Client: My target is a TetR family transcriptional regulator from Pseudomonadota, and the site is a mostly helical surface.

The target sequence is: MELIRYLSDCFFTEQQLLAVSGIDAEELAALQRRSMMPRASYRLRLDVSCDSFFGQHEEHKEMAYYARGYASWIGLLQSLHGDAAAFRVFAERYRARLTQLKAAGLCTDNPKLGAGLDEHLREEWRHFLEGTYGICTKTGLPEEIASKELATLIIRDIIGKPVEQALSTRDRICLTLAVDLLDTASGQFAPHEKERSSRHLLIDEVRKNYQL

The starting nanobody is: QVQLQESGGGLVQAGGSLRLSCAASGGNLNLMISAWFRQAPGKAREFAAGILAIVNYTDYEDSVKGRFTISRDNAKNTMYLQMNSLKPEDTAVYYCAATDNWFLFDFRRPSFYDYWGKGTQVTVSS

Structure prediction before any mutation:
Amino acid sequence: MELIRYLSDCFFTEQQLLAVSGIDAEELAALQRRSMMPRASYRLRLDVSCDSFFGQHEEHKEMAYYARGYASWIGLLQSLHGDAAAFRVFAERYRARLTQLKAAGLCTDNPKLGAGLDEHLREEWRHFLEGTYGICTKTGLPEEIASKELATLIIRDIIGKPVEQALSTRDRICLTLAVDLLDTASGQFAPHEKERSSRHLLIDEVRKNYQL
Amino acid sequence: QVQLQESGGGLVQAGGSLRLSCAASGGNLNLMISAWFRQAPGKAREFAAGILAIVNYTDYEDSVKGRFTISRDNAKNTMYLQMNSLKPEDTAVYYCAATDNWFLFDFRRPSFYDYWGKGTQVTVSS
Repeated sequence: MELIRYLSDCFFTEQQLLAVSGIDAEELAALQRRSMMPRASYRLRLDVSCDSFFGQHEEHKEMAYYARGYASWIGLLQSLHGDAAAFRVFAERYRARLTQLKAAGLCTDNPKLGAGLDEHLREEWRHFLEGTYGICTKTGLPEEIASKELATLIIRDIIGKPVEQALSTRDRICLTLAVDLLDTASGQFAPHEKERSSRHLLIDEVRKNYQL
Repeated sequence: QVQLQESGGGLVQAGGSLRLSCAASGGNLNLMISAWFRQAPGKAREFAAGILAIVNYTDYEDSVKGRFTISRDNAKNTMYLQMNSLKPEDTAVYYCAATDNWFLFDFRRPSFYDYWGKGTQVTVSS
């Protein structure tokens, strides 16, 4: 059961999230209905058929799994007033991370993170609320989301150059930094997701193809 | 805007081969995630093959694996689907699709793709 082992190692079950966060299931559901809190990143429906001395037994269980960073997000939400405040904090943390990464020499001219950033943040917020970033980022939090997006754009810019041009020393250094950032910000992905994942395609394959 | 145009469909006997082409304008397929989908009469549109050429990645639906080969030609900005050992169950309208959104690599889901061709009919007679 490789999937269940992965989820147990890297995620909270809903029960664990509630316990760590100090809220109950109705409070969690209310935050989700108000578009302030992500939904679960994984839901399992387990059907167990057992055959033993006592005959056959069947049981069914549903389990929801959340990024462990969502405990921190719930903690933040408890201090906020109004439903719109959650998106505002998400956007502020995302922008702050982009600024921090730019100061460290990691930036892009892609309009998505420039003139188009306001529209892009609304799209990122939608993905965040769907729980998607619990799958593909290490924490599910705005900082890792921003890091992942910036790293992806930098990688695309560099590897999208014509193949007959050798990478300059500068581009090789920038590519290495962007791939390392993506690695740090990214989740591990479930075993059945790995081959198609950004981890495989933009970290593992890029390191292999460019000898990083 | 990215525009996609399929060609190469037609009628072929079982066991035969066809090569589909998808020419792109207004975008660079090398930087795009692209795929072939197919839709048999009365069925949902299903994934056949996908490619992210810049990292040399291809993916195939199990029923076509080993028979179909997806590829691209950067100079012509064209994606290809080489279909060999065709079977009557391969009869469908074949669509090319592409996106420049590297958000999540959900190659197999139609809703992932922003740009679609009009489709080309492939008919495999028994």

Consultant: None of these binders has been made or assayed, so structures and outcomes alike are predictions. Numbering is sequential along each chain and follows no antibody scheme. Each variant is built on and compared with the baseline, the best design so far.

Client: What comes of mutating the binder's asparagine 56 to methionine and tyrosine 57 to aspartate, in CDR2?

Consultant: The pair is predicted to be very damaging. Binder Tyr57 originally rests against target Glu195, Arg196 and Leu201, while Asn56 only grazes target Asn209. The variant has no reliable placement. Losing the aromatic ring is a plausible cause, but the two mutations cannot be separated.

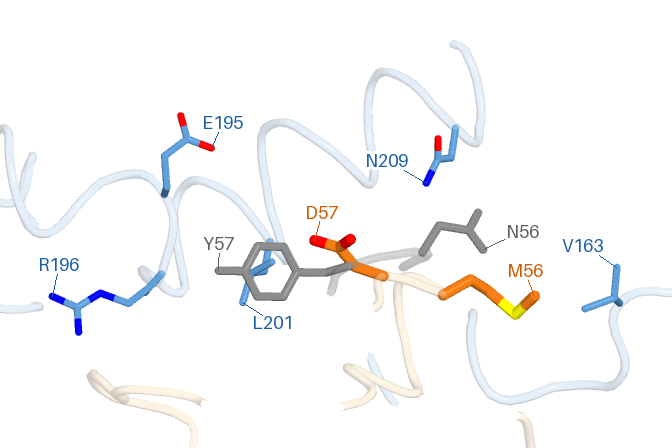
Tyrosine 57 to aspartate and asparagine 56 to methionine near target Glu195, Arg196, Leu201 and Asn209, with old side chains gray, new ones orange and target residues blue. Dashes in these pictures mark polar contacts in a single prediction; the text follows the consensus of the predictions, so the two can differ.

Client: And phenylalanine 103 to leucine with phenylalanine 105 to methionine, in CDR3?

Consultant: They are predicted to be tolerated, without gain, so the baseline stays. Binder Phe103 touches target His127, Thr132 and Tyr133, whereas leucine lies against Tyr133, Lys148 and Glu149. Binder Met105 keeps the old ring's contacts with target Ser198, Leu201 and Leu202. Neither ring seems essential here.

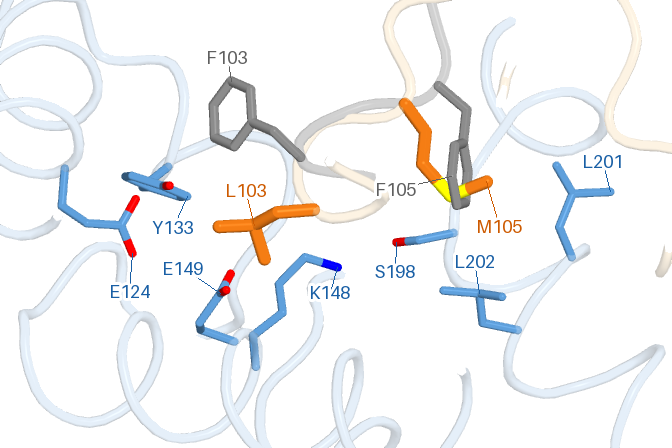
Phenylalanine 103 to leucine and phenylalanine 105 to methionine, with target Tyr133, Lys148 and Leu201.

Client: What about phenylalanine 107 to isoleucine, also in CDR3?

Consultant: That is expected to reduce affinity. The ring covers target Leu201, while isoleucine merely brushes Arg196. Binder Phe103 also loses its backbone hydrogen bond to target Lys148. The shorter, branched side chain probably lacks the reach to cover the leucine.

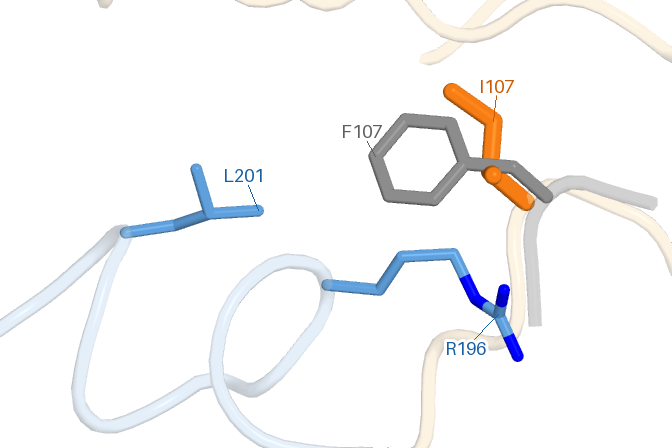
Phenylalanine 107 to isoleucine, with target Arg196 and Leu201.

Client: How do leucine 104 to arginine and phenylalanine 105 to isoleucine fare?

Consultant: They are predicted to stabilize the complex, and both enter the baseline. Binder Leu104 simply sits against target Thr132 and Cys136. Arginine forms salt bridges with target Glu124 and Glu149, plus hydrogen bonds to His127 and Tyr133. Binder Ile105 still meets target Ser198 and Leu201. Matching an acidic patch with a positive charge likely helps, though neither mutation appears alone.

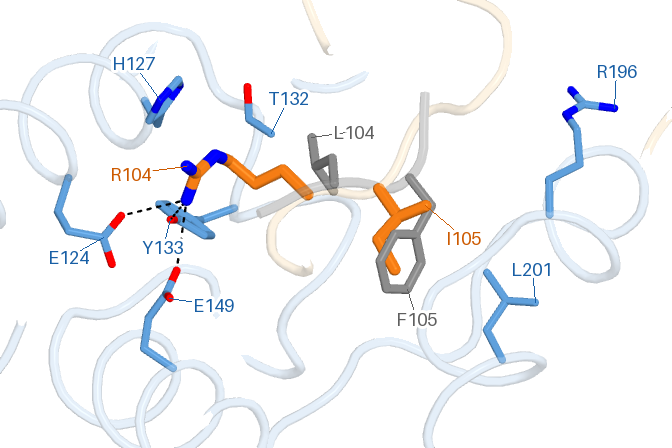
Leucine 104 to arginine and phenylalanine 105 to isoleucine, with target Glu124, His127, Tyr133, Glu149 and Leu201.

Client: What of phenylalanine 103 to leucine with phenylalanine 107 to glycine?

Consultant: This variant is far inferior by the score. Binder residue 103 shifts from target Glu149, Thr152 and Leu153 to Tyr133, Lys148 and Glu149, and glycine gives up the contact with target Leu201. Since Leu103 is tolerated in an earlier pairing, suspicion falls on Gly107, which may also loosen the loop.

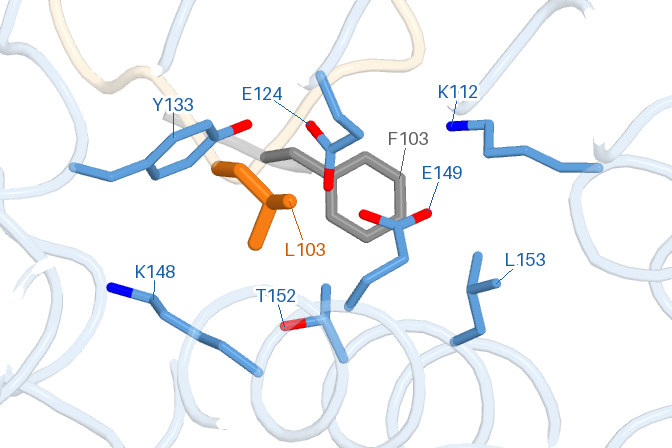
Phenylalanine 103 to leucine, with target Tyr133, Lys148, Glu149 and Thr152.

Client: And phenylalanine 103 to leucine with arginine 104 to glycine?

Consultant: Together they are predicted to destabilize the complex severely, leaving no dependable binding arrangement. Glycine cannot replace the arginine's salt bridges to target Glu124 and Glu149, which may explain much of the loss.

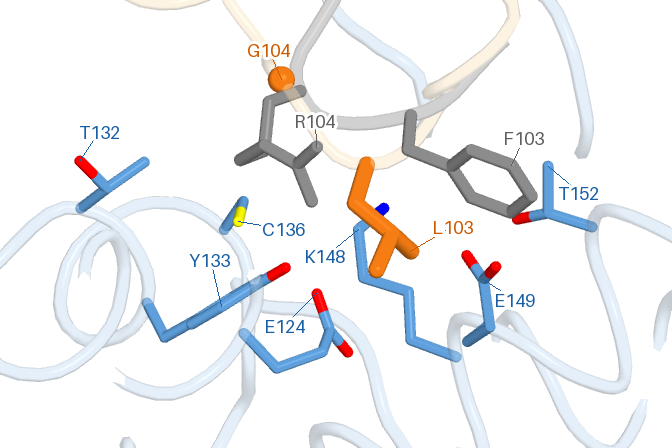
Phenylalanine 103 to leucine and arginine 104 to glycine, with target Glu124, Tyr133 and Glu149.

Client: Suppose we change tyrosine 57 to lysine and arginine 104 to tyrosine?

Consultant: Affinity is expected to fall sharply. In the baseline, binder Tyr57 hydrogen-bonds to the backbone of target Glu195 and leans on His200 and Leu201. The variant removes both that ring and the charge at 104. Its placement is too uncertain to read new contacts, and either mutation could be responsible.

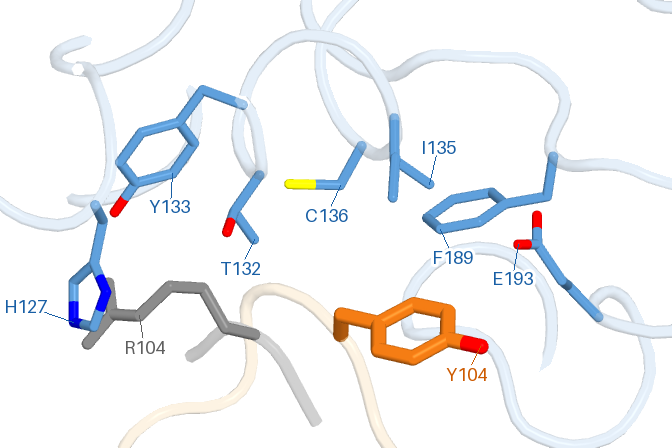
Arginine 104 to tyrosine, with target His127, Thr132 and Tyr133.

Client: What does phenylalanine 103 to glutamine do?

Consultant: It is predicted to be highly advantageous, and joins the baseline. Where the ring only presses against target Glu149, Thr152 and Leu153, glutamine hydrogen-bonds to target Glu124 and the backbones of Ile145 and Glu149, while its own backbone bonds to Lys148. Binder Arg104 loses its salt bridge to target Glu149 along the way. This lone mutation earns the credit, probably because an amide satisfies polar groups that a hydrocarbon cannot.

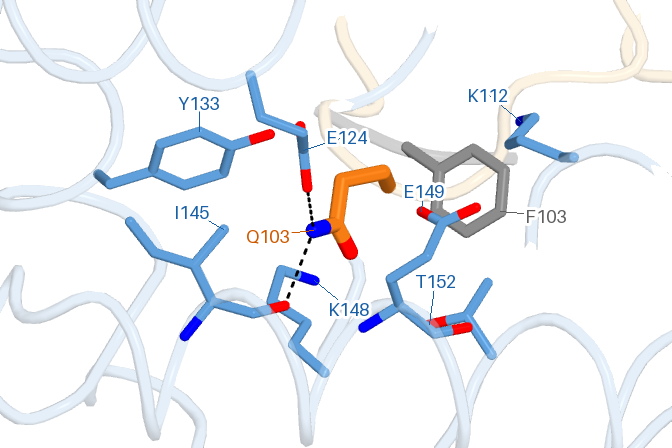
Phenylalanine 103 to glutamine, with target Glu124, Ile145, Lys148 and Glu149.

Client: How about glutamine 103 to phenylalanine with arginine 104 to methionine?

Consultant: That is predicted to destabilize the complex greatly. Phenylalanine lies against target Tyr133, Ile145, Lys148 and Glu149, and methionine keeps arginine's packing against His127, Thr132 and Tyr133. However, the hydrogen bonds from both positions and the salt bridge to target Glu124 vanish. Filling this space is apparently not enough.

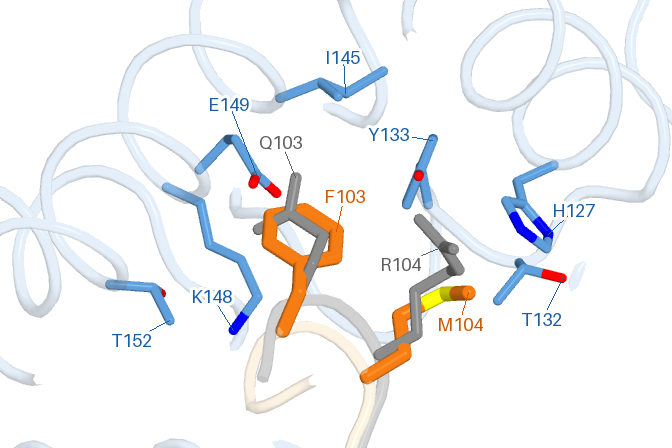
Glutamine 103 to phenylalanine and arginine 104 to methionine, with target His127, Tyr133 and Glu149.

Client: And arginine 108 to glycine, further along CDR3?

Consultant: It is inferior by the score. Binder Arg108 lies against target Arg196 despite their like charges. Glycine removes both the repulsion and the contact, and binder Tyr57 loses touch with that arginine too. Lost packing or added flexibility may outweigh any electrostatic relief.

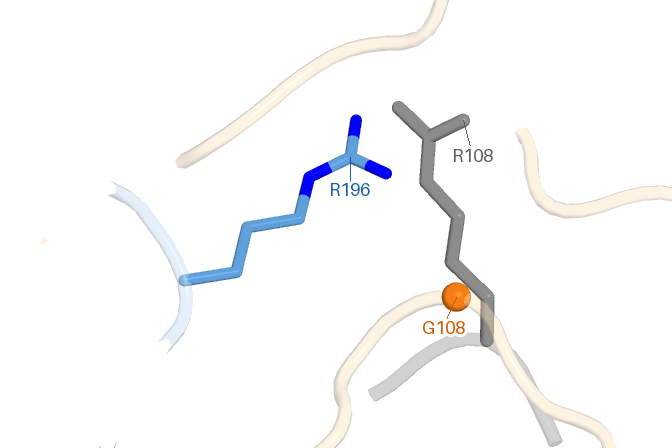
Arginine 108 to glycine, with target Arg196.

Client: What follows from asparagine 101 to aspartate and tryptophan 102 to leucine, in the same loop?

Consultant: They are expected to enhance affinity, and both are carried forward. Binder Asn101 skims target Lys112, while aspartate has no consistent partner. Binder Leu102 keeps tryptophan's contacts with target Thr152 and Arg156 but drops Ile159 and Leu202, and binder Ile54 gains contact with Arg156. These contacts do not clearly explain the gain or show which mutation supplies it.

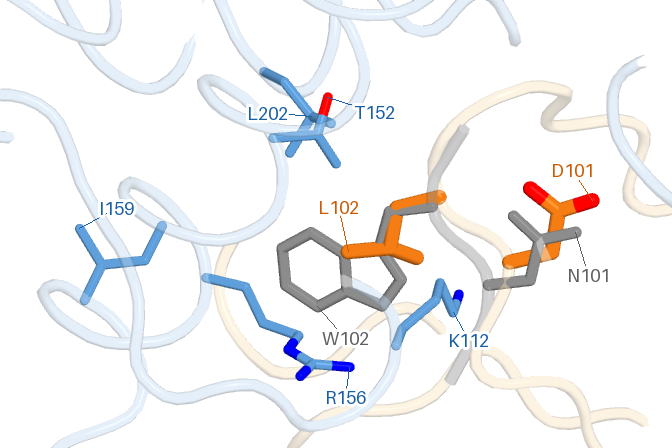
Tryptophan 102 to leucine and asparagine 101 to aspartate, with target Lys112, Thr152 and Arg156.

Client: What about isoleucine 33 to leucine, in CDR1?

Consultant: The mutation is predicted to be damaging. Neither side chain holds a contact with the target, yet binder Asn30 loses its hydrogen bond to the backbone of target Gly160, and binder Arg108 its packing against target Arg196. The effect may be indirect, through loop support.

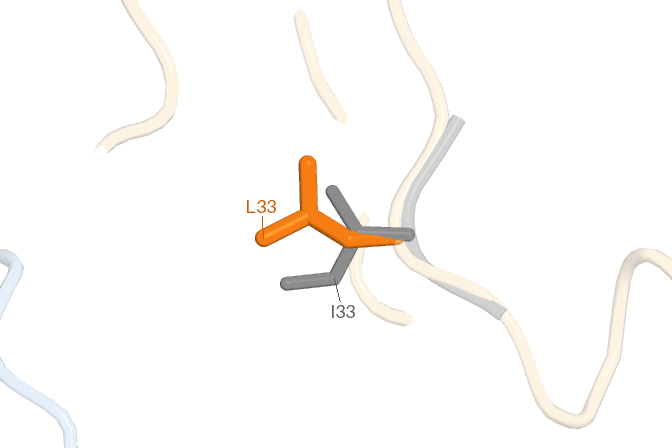
Isoleucine 33 to leucine, with no target residue close enough to draw.

Client: And leucine 52 to glutamine with isoleucine 54 to arginine, in CDR2?

Consultant: A large drop in affinity is expected, and the variant cannot be placed with confidence. Binder Leu52 normally meets target Leu201, and Ile54 meets target Arg156 and Ile159. Polar replacements plausibly spoil this nonpolar packing, and the new arginine could repel Arg156.

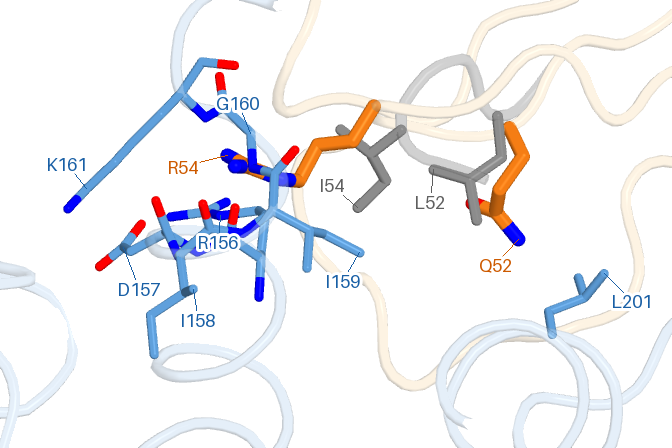
Isoleucine 54 to arginine and leucine 52 to glutamine, laid onto the earlier design's pose, with target Arg156, Ile159 and Leu201.

Client: How do asparagine 28 to aspartate, in CDR1, and arginine 108 to proline compare?

Consultant: They are about level by the score, so the baseline stands. Binder position 28 has no steady target partner either way. Proline keeps the contact with target Arg196 that glycine loses, suggesting that packing or loop restraint matters more than charge. Binder Gln103 loses its hydrogen bonds to target Glu124 and the Glu149 backbone, so those may be dispensable or compensated here.

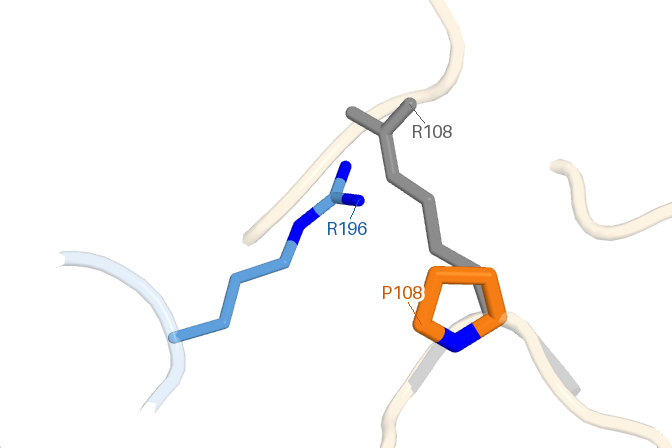
Arginine 108 to proline, with target Arg196.

Client: What if isoleucine 33 to leucine is combined with phenylalanine 107 to isoleucine?

Consultant: The combination is predicted to be severely damaging. Binder Leu33 again makes no lasting target contact, while Ile107 leaves target Leu201 for Arg196. Binder Val55 also comes off Leu201. Each mutation is unfavorable alone, so both probably contribute.

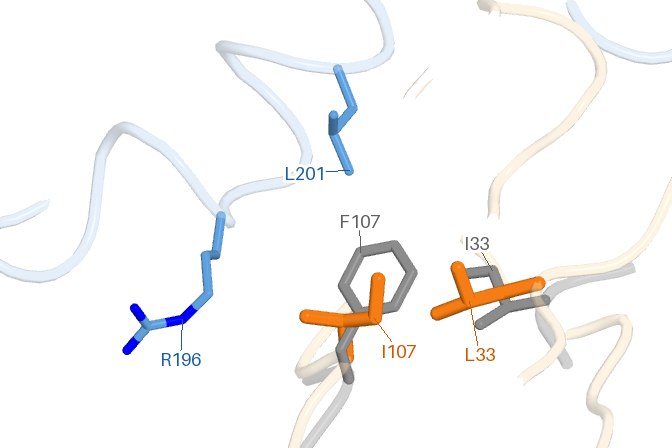
Phenylalanine 107 to isoleucine and isoleucine 33 to leucine, with target Arg196 and Leu201.

Client: And leucine 31 to lysine, in CDR1, with glutamine 103 to leucine?

Consultant: This pair is expected to reduce affinity greatly. Lysine keeps leucine's contacts with target Arg156 and Gly160 and adds a salt bridge to Asp157. Binder Leu103 still touches target Tyr133, Lys148 and Glu149 but cannot make the amide's hydrogen bonds. That loss is the likelier cause, although a cost from lysine remains possible.

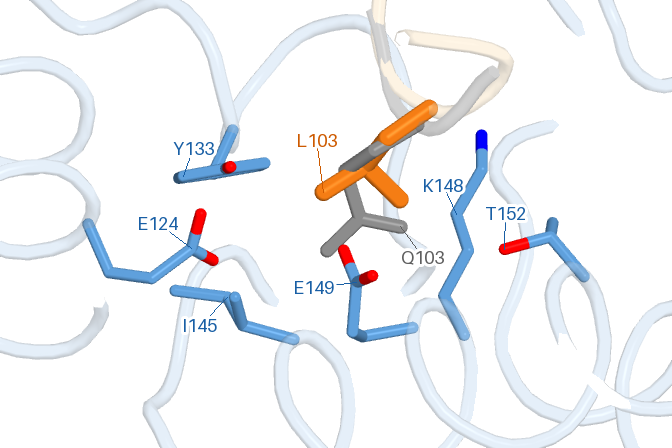
Glutamine 103 to leucine, with target Glu124, Tyr133, Ile145 and Glu149.

Client: Which design is best overall?

Consultant: The one carrying Asp101, Leu102, Gln103, Arg104 and Ile105, all in CDR3. It is far superior to the start by the score, and its interface is predicted with confidence.

Its sequence is: QVQLQESGGGLVQAGGSLRLSCAASGGNLNLMISAWFRQAPGKAREFAAGILAIVNYTDYEDSVKGRFTISRDNAKNTMYLQMNSLKPEDTAVYYCAATDDLQRIDFRRPSFYDYWGKGTQVTVSS

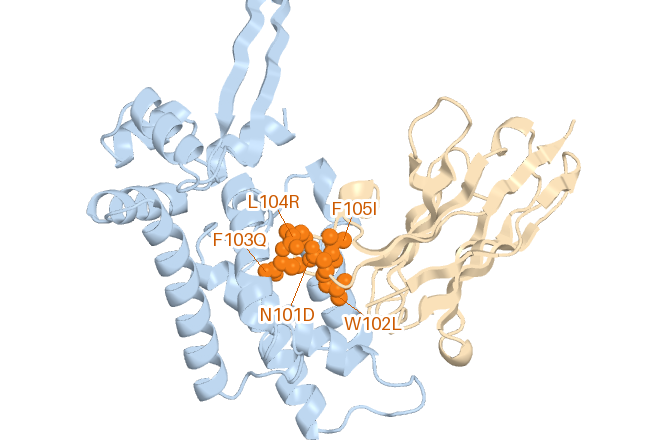
The whole final complex, with the target pale blue, the binder pale orange and side chains that differ from the start as orange spheres.

Client: So what does this target want from a binder?

Consultant: The predictions favor polar side chains facing target Glu124, Tyr133 and Glu149. Glutamine at binder position 103 has the clearest support. Arginine at 104 adds a salt bridge and hydrogen bonds, though its evidence comes from paired mutations.

Around that center they favor hydrophobic packing. Binder Leu52, Val55, Tyr57, Ile105 and Phe107 gather around target Leu201, while binder Leu31, Ile54 and Leu102 lie along target Arg156. Aliphatic side chains suffice at binder positions 102 and 105, but 107 does best with its ring, and 108 seems to need a residue that touches target Arg196.

The predictions argue against nonpolar replacements for binder Gln103 and Arg104, glycine at 107 or 108, and, less certainly, polar or charged replacements at 52, 54 and 57. They also favor keeping binder Ile33, where even a conservative change away from the target carries a cost.